# An antibody Fv against a PTS lactose/cellobiose IIA subunit

The binder covers a largely helical surface of the PTS system lactose/cellobiose-specific IIA subunit from unclassified Erysipelotrichaceae. Exposed methionine, isoleucine and leucine side chains lie there between polar and charged patches.

Target: MSDMDITDTMEKVAMDIILHAGDARNYALEAVSFARKGDFSAAKDKIQCARNSINDAHIIQTNIIQADARGIKHELSMLFVHAQDTLMTIMSEVTVFEEMVHMYQLILCGGDYVE

Starting design: VH: QVQLQESGPGLVKPSETLSLTCTVSGGSISELLVDWGWIRQPPGKGLEWIGSIYASGPTNYNPSLKSRVTISVDTSKNQFSLKMNSMTAADTAVYYCARRQLLDGDSDHGSLYAIFDYWGQGTLVTVSS VL: QSALTQPPSVSGAPGQRVAISCTGSSAIIGDPNSVHWYQQLPRTAPKLLIYGNNKRPSGVPDRFSGSQSGTSASLVITGLQPEDEADYFCQSRDVIRRATVFGTGTKVTVL

Structure prediction before any mutation:
């Protein structure tokens, strides 16, 4: 279950965001590995898994934003700042890894994409 | 350097409750990017994760043990504790407390790992009538 | 049933190579999980040996190496030494149950 309990501590929220972000990075790295081997169907599937993990982190983030809008206060925390920073960095990396998959396809297949 | 030490009774009667405490020294239980866990090892067998707690209170439990386990934390004493109800002979084991650290790994394979970097010495708990 | 299975024991003479397997379901071994390994010397607590499938923390000799492929991970000890006689455990996460999982353990005996 995603961590959607708005009474959870910011420590737990931050750690859950970080772990989902880490999962996304791991999926994306594996996608590049598959692309290097010419398995672009598997690479595409792993990029989707990475996007899903990012979405899981976004759900937690959205729940905190909605709780704040409803007046449920959460203490500002350097750990939460680190979690947000980690998520944003990894989202950027996943975008770059997706482009690397496309680059391997161009290199190995002469510009033809696998749908 | 962080050190962990388990304390509690070494003998528990069947159906009674086990209560163990882990004292953290050389560091703060409120350190960021960690949680605090209990792991047990039946004699001659493997390791079984029981559960974990953040210094702020939230817990996570092994689903197979969740119904009879409670983990708590007292940050003012730099301690966390395990209670396990309804003990049986199958619960005889060495009980370890451990810190789980989120590691920011190297760039060549996913950077975020959660590993147990500090362990207590372990305490044998025997369940016997 | 054990979620991560290891052989109960392996043995080798000093200088030889031994390998320890760790197998589980796809919810436990493989993406997004990494496998970690712990060494437990007799009558001591486990100590981290390998993390992230194949990375060695500072102070761990390079004769210890790890790998992961499919739903299996492997710890390899080359140049086996008498002090390597210990129990070895893999560890991962069950993504479905959201739980930490340890392997059944392997006793390495140095002949």
């Amino acid at each position: 279950m995603s961590d959607m309990d708005i009474t959870d501590t910011m420590e737990k929220v931050a750690m859950d965001i970080i772990l989902h972000a880490g999962d996304a990075r791991n999926y994306a790295l594996e996608a590049v590995s598959f692309a290097r081997k010419g398995d672009f169907s598997a690479a595409k599937d792993k990029i989707q898994c990475a996007r899903n993990s990012i979405n899981d982190a976004h759900i937690i983030q959205t729940n905190i934003i909605q709780a704040d809008a409803r007046g449920i206060k959460h203490e500002l925390s350097m750990l939460f700042v680190h979690a947000q920073d980690t998520l944003m960095t990894i989202m950027s990396e996943v975008t770059v890894f997706e482009e690397m998959v496309h680059m391997y396809q161009l290199i190995l297949c002469g510009g033809d994409y696998v749908e | 350097q962080v050190q962990l030490q388990e304390s509690g009774p070494g003998l528990v009667k069947p159906s009674e409750t086990l209560s163990l405490t882990c004292t953290v020294s050389g560091g703060s239980i409120s350190e960021l990017l960690v949680d605090w866990g209990w792991i047990r090892q039946p004699p001659g067998k493997g390791l079984e994760w029981i559960g974990s707690i953040y210094a702020s209170g939230p817990t996570n439990y092994n689903p197979s043990l969740k119904s009879r386990v409670t983990i708590s934390v007292d940050t003012s004493k730099n301690q966390f504790s395990l209670k396990m109800n309804s003990m049986t002979a199958a619960d005889t084991a060495v009980y370890y407390c451990a810190r789980r650290q989120l590691l920011d790994g190297d760039s060549d394979h996913g950077s975020l790992y959660a590993i147990f970097d500090y362990w207590g010495q372990g305490t044998l708990v025997t369940v016997s009538s | 049933q054990s979620a991560l299975t290891q052989p109960p024991s392996v043995s080798g003479a000093p200088g030889q190579r031994v390998a320890i397997s760790c197998t589980g379901s796809s919810a436990i071994i493989g993406d997004p999980n990494s496998v970690h390994w712990y060494q437990q010397l007799p009558r001591t607590a486990p100590k981290l040996l390998i993390y992230g499938n194949n990375k060695r923390p500072s102070g761990v000799p390079d004769r210890f190496s790890g790998s992961q492929s499919g739903t299996s991970a492997s710890l390899v000890i080359t140049g086996l030494q008498p002090e390597d006689e210990a129990d070895y455990f893999c560890q991962s996460r069950d993504v479905i149950r959201r739980a930490t999982v340890f392997g059944t353990g392997t006793k390495v005996t140095v002949l």

All structures and outcomes here are computed, not measured, so real binding may differ.

Binder residues carry HC (heavy chain) or LC (light chain), and unprefixed residues belong to the target. Numbering is sequential along each chain. Each mutant is made from, and compared with, the working design, meaning the best so far.

## The first loops and the polar patch

For binding, is the HC L32R, LC S34E mutant an upgrade or a downgrade?

Prediction: A large downgrade. HC L32 only grazes L79, and LC S34 has no steady partner. The mutant, with two new charges, cannot be placed reliably, and these sparse contacts do not explain why.

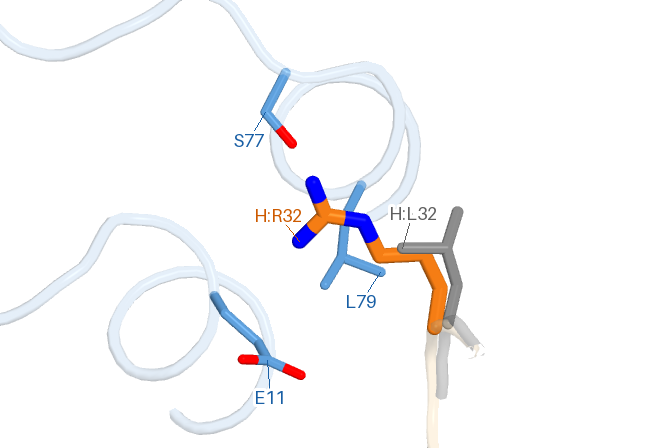
HC L32R overlaid on the earlier pose near E11 and L79, with the old side chain gray, the new one orange and target residues blue. In every panel, a dashed line is a polar contact in that particular model; only those that persist from model to model count as bonds in the text.

Is the effect of HC L33W, HC V34N and LC R93Y on affinity positive, negative or null?

Prediction: Strongly negative. HC L33 rests on L79, HC V34 brushes E11, and LC R93 forms a salt bridge with D23. The new contacts are uncertain, but tyrosine cannot supply that bridge's positive charge.

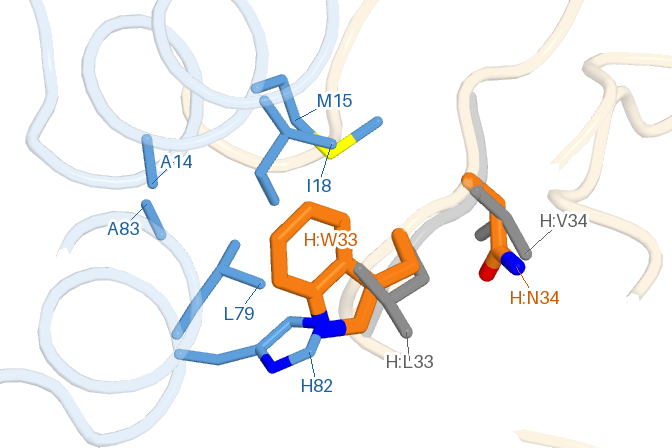
HC L33W and HC V34N overlaid on the earlier pose near M15, L79 and H82.

Where does the HC S111Y, LC P32L mutant stand relative to the working design?

Prediction: Far behind, with no dependable pose. LC P32 lies against D23 and Y27 and makes a backbone hydrogen bond to N26, which proline's rigidity may support. HC S111 only skims R25 and N26.

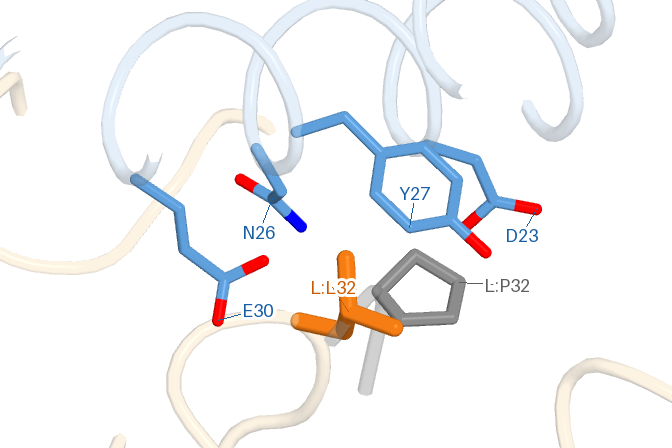
LC P32L beside D23, N26 and Y27.

Is this binder improved by LC D31G and LC P32V?

Prediction: It appears not; binding worsens sharply and the pose is unresolved. LC D31 contacts Y27 and the like-charged E30 while forming a salt bridge with K46. Glycine deletes that side chain, and both mutations could loosen the loop.

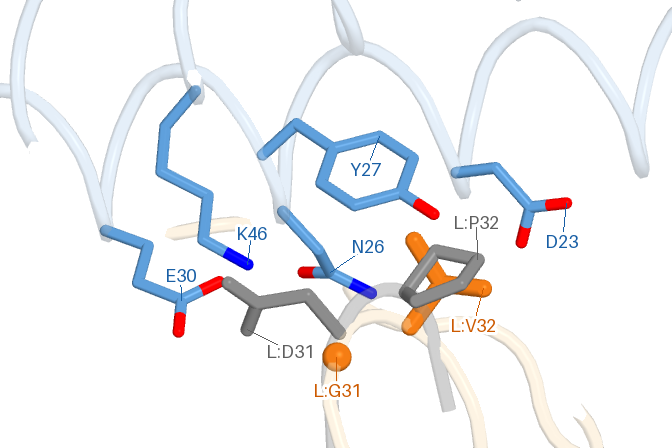
LC D31G and LC P32V beside Y27, E30 and K46.

## The third heavy-chain loop and its surroundings

Gain, loss or no change from HC H109R, HC G110L and HC S111F?

Prediction: A large loss. The original trio lightly touches R25, N26 and L29. Three larger side chains together may crowd the loop, though there is no reliable structure to confirm it.

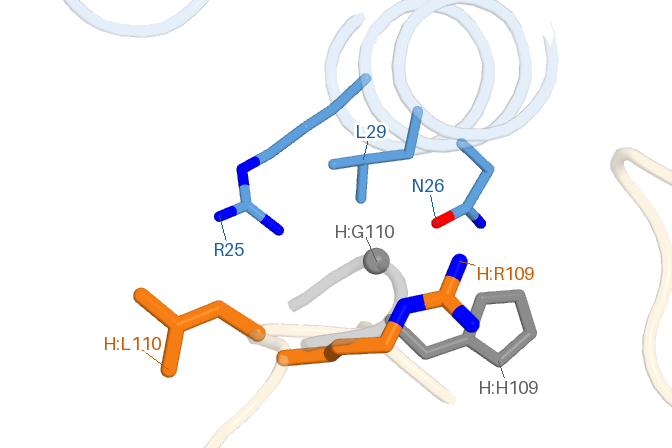
HC H109R and HC G110L near R25, N26 and L29.

What happens to binding with HC H109Y and LC R93V?

Prediction: It decreases greatly, leaving the new contacts uncertain. HC H109 merely brushes L29, whereas LC R93 pairs with D23. Losing that charge pair is a plausible cause, but it is not tested alone.

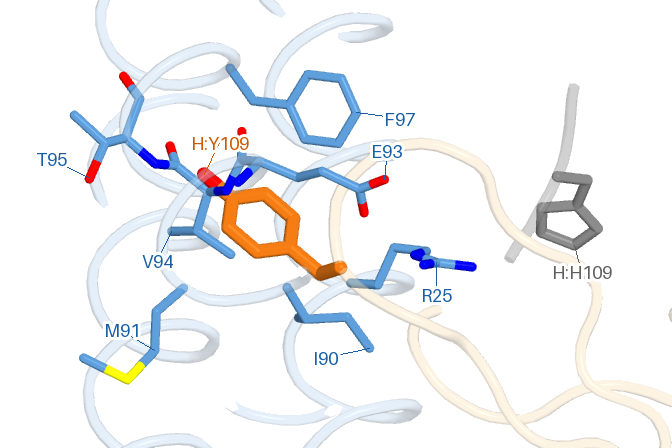
HC H109Y overlaid on the earlier pose near R25, I90 and V94.

Is the HC P58I, HC G110L, HC L112F mutant an upgrade or a downgrade?

Prediction: A steep downgrade, without a settled pose. HC P58 sits against T9 and K12, HC G110 grazes R25, and HC L112 meets I18 and G22. Phenylalanine may be too bulky so near the helix.

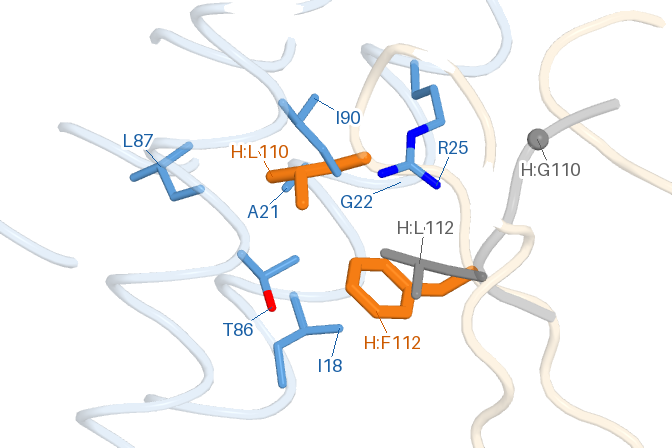
HC G110L and HC L112F overlaid on the earlier pose near I18, G22 and R25.

Do HC D104V, HC L112F and LC D31N have a positive, negative or null effect on affinity?

Prediction: Very negative, and the placement is unreliable. HC D104 has no steady contact to lose. Phenylalanine may again crowd I18 and G22, while LC N31 lacks the charge that paired with K46.

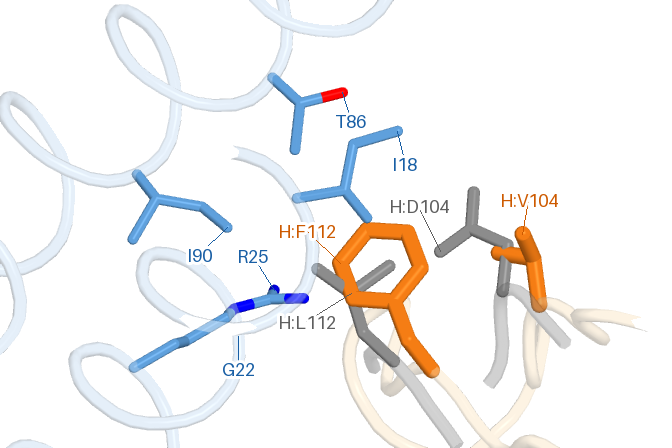
HC L112F and HC D104V with I18, G22 and T86.

Where does the HC L102I, HC L112A mutant stand against the working design?

Prediction: Ahead, and both mutations are carried forward. HC L102 contacts M15 and I18, whereas isoleucine keeps only M15. HC A112 gives up leucine's packing against I18 and G22 and just grazes I18. Elsewhere, hydrogen bonds appear from HC D104 to H82 and from HC S111 to N26. Reduced bulk may let the loop settle where its polar groups find partners, though neither mutation can be credited alone.

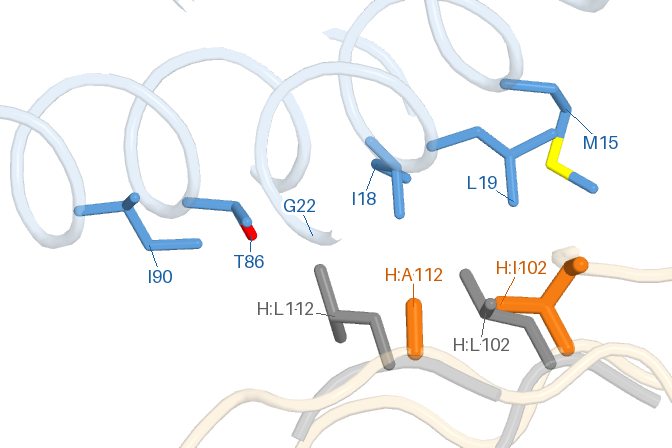
HC L102I and HC L112A beside M15, I18 and G22.

Do HC V34F, HC G110F and LC R93T improve this binder?

Prediction: It appears not; binding is much weaker and no clear pose emerges. HC V34 lightly touches E11 and M15, as HC G110 does R25 and I90. The rings may not fit, and threonine cannot preserve the D23 salt bridge.

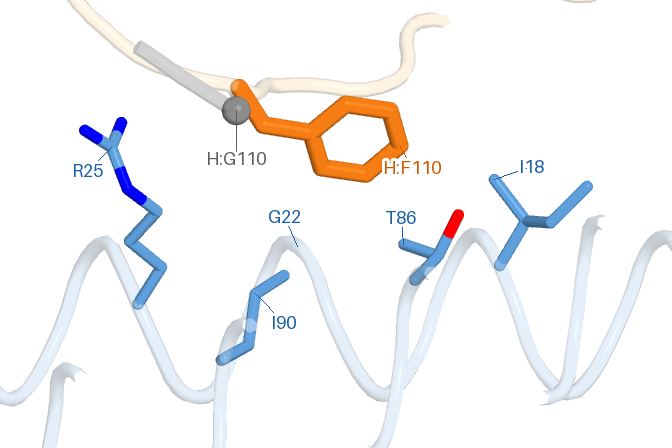
HC G110F near R25, T86 and I90.

## The patch around E11, K12 and M15

Gain, loss or no change from HC L32R and HC Y54F?

Prediction: A heavy loss, with uncertain geometry. In the working design, HC L32 now packs against L79, a poor partner for a charge. HC Y54 covers E11, K12 and M15, and phenylalanine removes its hydroxyl. Either change could be responsible.

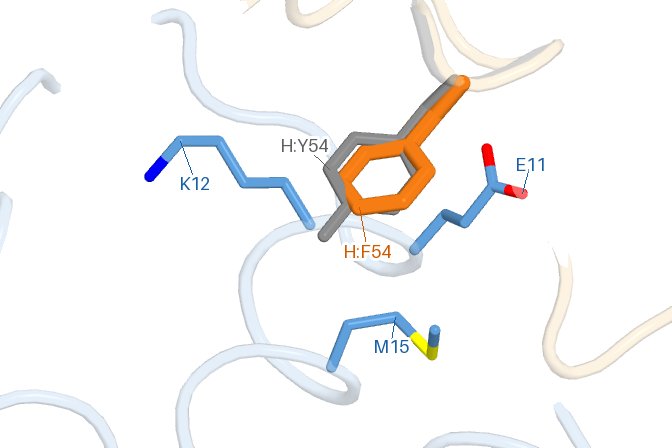
HC Y54F overlaid on the earlier pose beside E11, K12 and M15.

If HC L32M, HC Y54K and LC D31A are introduced, what happens to binding?

Prediction: It falls sharply. The mutations alter contacts with L79, the M15 patch and the Y27/E30 pair, respectively. No trustworthy pose results, but lysine lacks tyrosine's flat packing face and might repel K12.

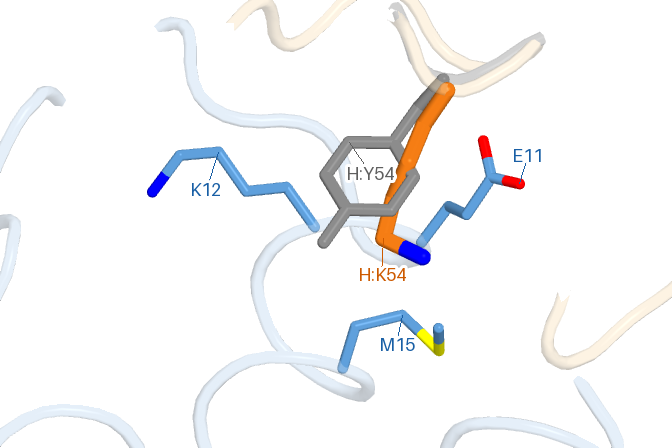
HC Y54K overlaid on the earlier pose beside E11, K12 and M15.

Is the HC Y54H, HC D108Y mutant an upgrade or a downgrade?

Prediction: A major downgrade, with the new contacts unresolved. HC D108 has no steady partner. Histidine may cover E11, K12 and M15 less well than tyrosine, although its effect is not isolated.

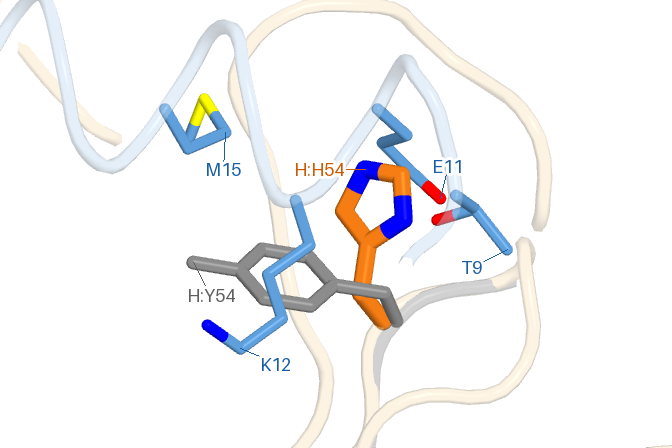
HC Y54H overlaid on the earlier pose beside T9, E11, K12 and M15.

Is the effect of HC Y54W, HC H109Q and LC R98N positive, negative or null?

Prediction: Strongly negative, with no convincing placement. HC H109 has a backbone hydrogen bond to R25, and LC R98 scarcely reaches M1. Tryptophan may overfill the space tyrosine occupies beside M15.

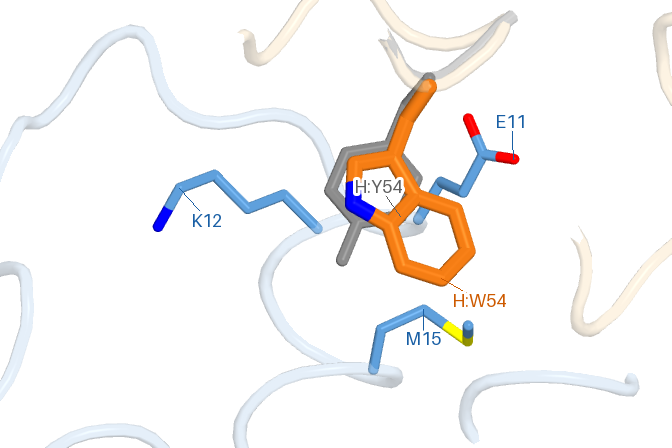
HC Y54W overlaid on the earlier pose beside E11, K12 and M15.

Where do HC V34D and HC A55P leave the binder relative to the working design?

Prediction: Far behind, and its pose is doubtful. HC V34 brushes E11 and M15, so aspartate could repel E11. HC A55 makes a backbone hydrogen bond to E11, which proline, lacking an amide hydrogen, may disrupt.

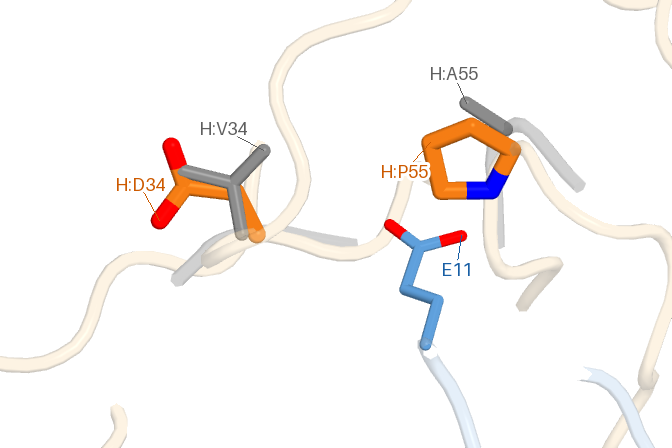
HC A55P and HC V34D overlaid on the earlier pose beside E11.

## The surface around R25 and E30

Is this binder improved by HC H109R, HC G110I and LC D31S?

Prediction: It appears so, and all three join the working design. LC S31 keeps the packing against Y27 and E30, removes a negative charge beside E30, and hydrogen-bonds to E30 and K46. Where glycine only grazed R25 and I90, HC I110 lies against T89 and I90 and makes a backbone hydrogen bond to R25. HC R109 trades that position's hydrogen bond to R25 for packing against it, despite their like charges, and the HC S111 bond to N26 disappears.

Charge relief and added packing plausibly outweigh these costs. HC H109R also occurs in an earlier, much poorer mutant, so its own contribution is unclear.

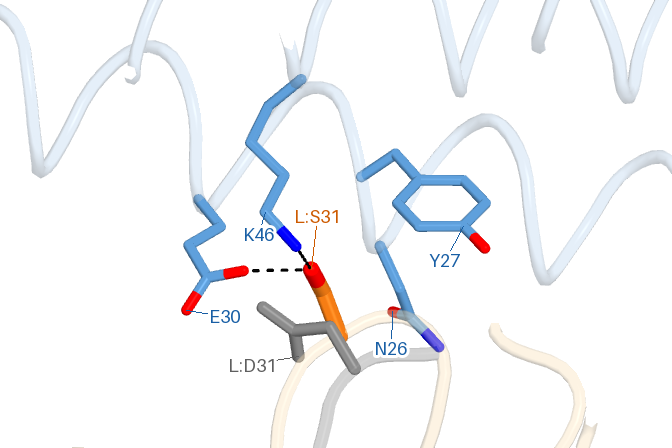
LC D31S beside Y27, E30 and K46.

Gain, loss or no change from HC Y54F and LC S31Q?

Prediction: A large loss, with no reliable pose. Glutamine may be too long to reproduce serine's bonds to E30 and K46, and the ring covering E11, K12 and M15 again loses its hydroxyl.

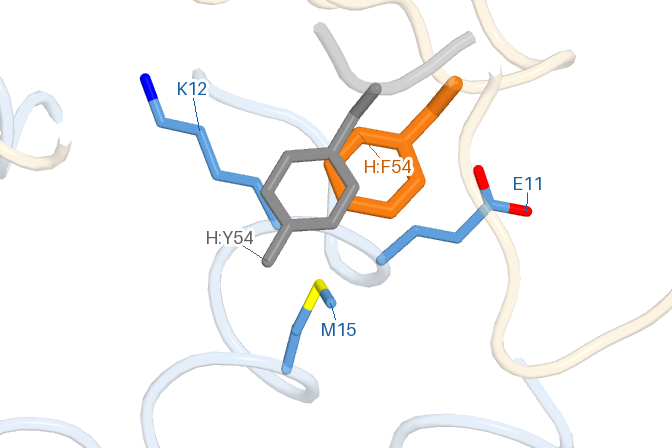
HC Y54F beside E11, K12 and M15.

## The whole interface

The best design carries HC L102I, HC H109R, HC G110I, HC L112A and LC D31S. It is predicted to bind far better than the starting design, with a confidently modelled interface.

Final design: VH: QVQLQESGPGLVKPSETLSLTCTVSGGSISELLVDWGWIRQPPGKGLEWIGSIYASGPTNYNPSLKSRVTISVDTSKNQFSLKMNSMTAADTAVYYCARRQILDGDSDRISAYAIFDYWGQGTLVTVSS VL: QSALTQPPSVSGAPGQRVAISCTGSSAIIGSPNSVHWYQQLPRTAPKLLIYGNNKRPSGVPDRFSGSQSGTSASLVITGLQPEDEADYFCQSRDVIRRATVFGTGTKVTVL

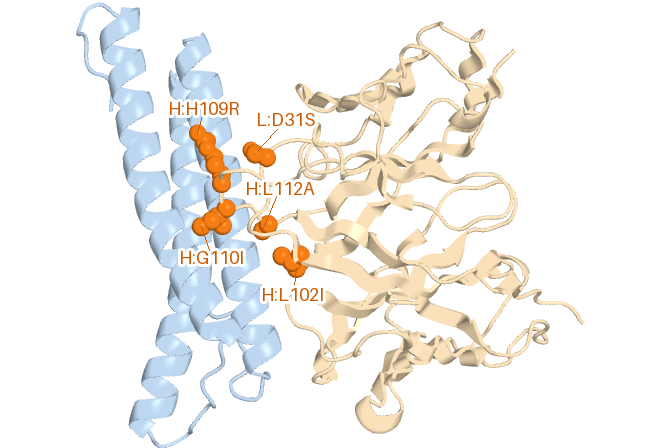
The final complex, with the target pale blue, the binder pale orange and side chains that differ from the start as orange spheres.

The predictions favor nonpolar packing by HC L32 and HC L33 on L79, HC I102 on M15, and HC I110 on T89 and I90. They retain HC Y54 across E11, K12 and M15, alongside HC P58 on T9 and K12 and HC S56 hydrogen-bonded to T9 and E11.

On the other polar patches, they favor positive LC R93 opposite D23, small neutral LC S31 bonded to E30 and K46, rigid LC P32 against D23 and Y27, and HC D104 bonded to H82.

They disfavor combinations that replace HC Y54, LC P32 or LC R93, put a charge at HC 32, or add aromatic bulk at HC 110 to 112. Because every mutant changes several residues, these single-position preferences remain inferences.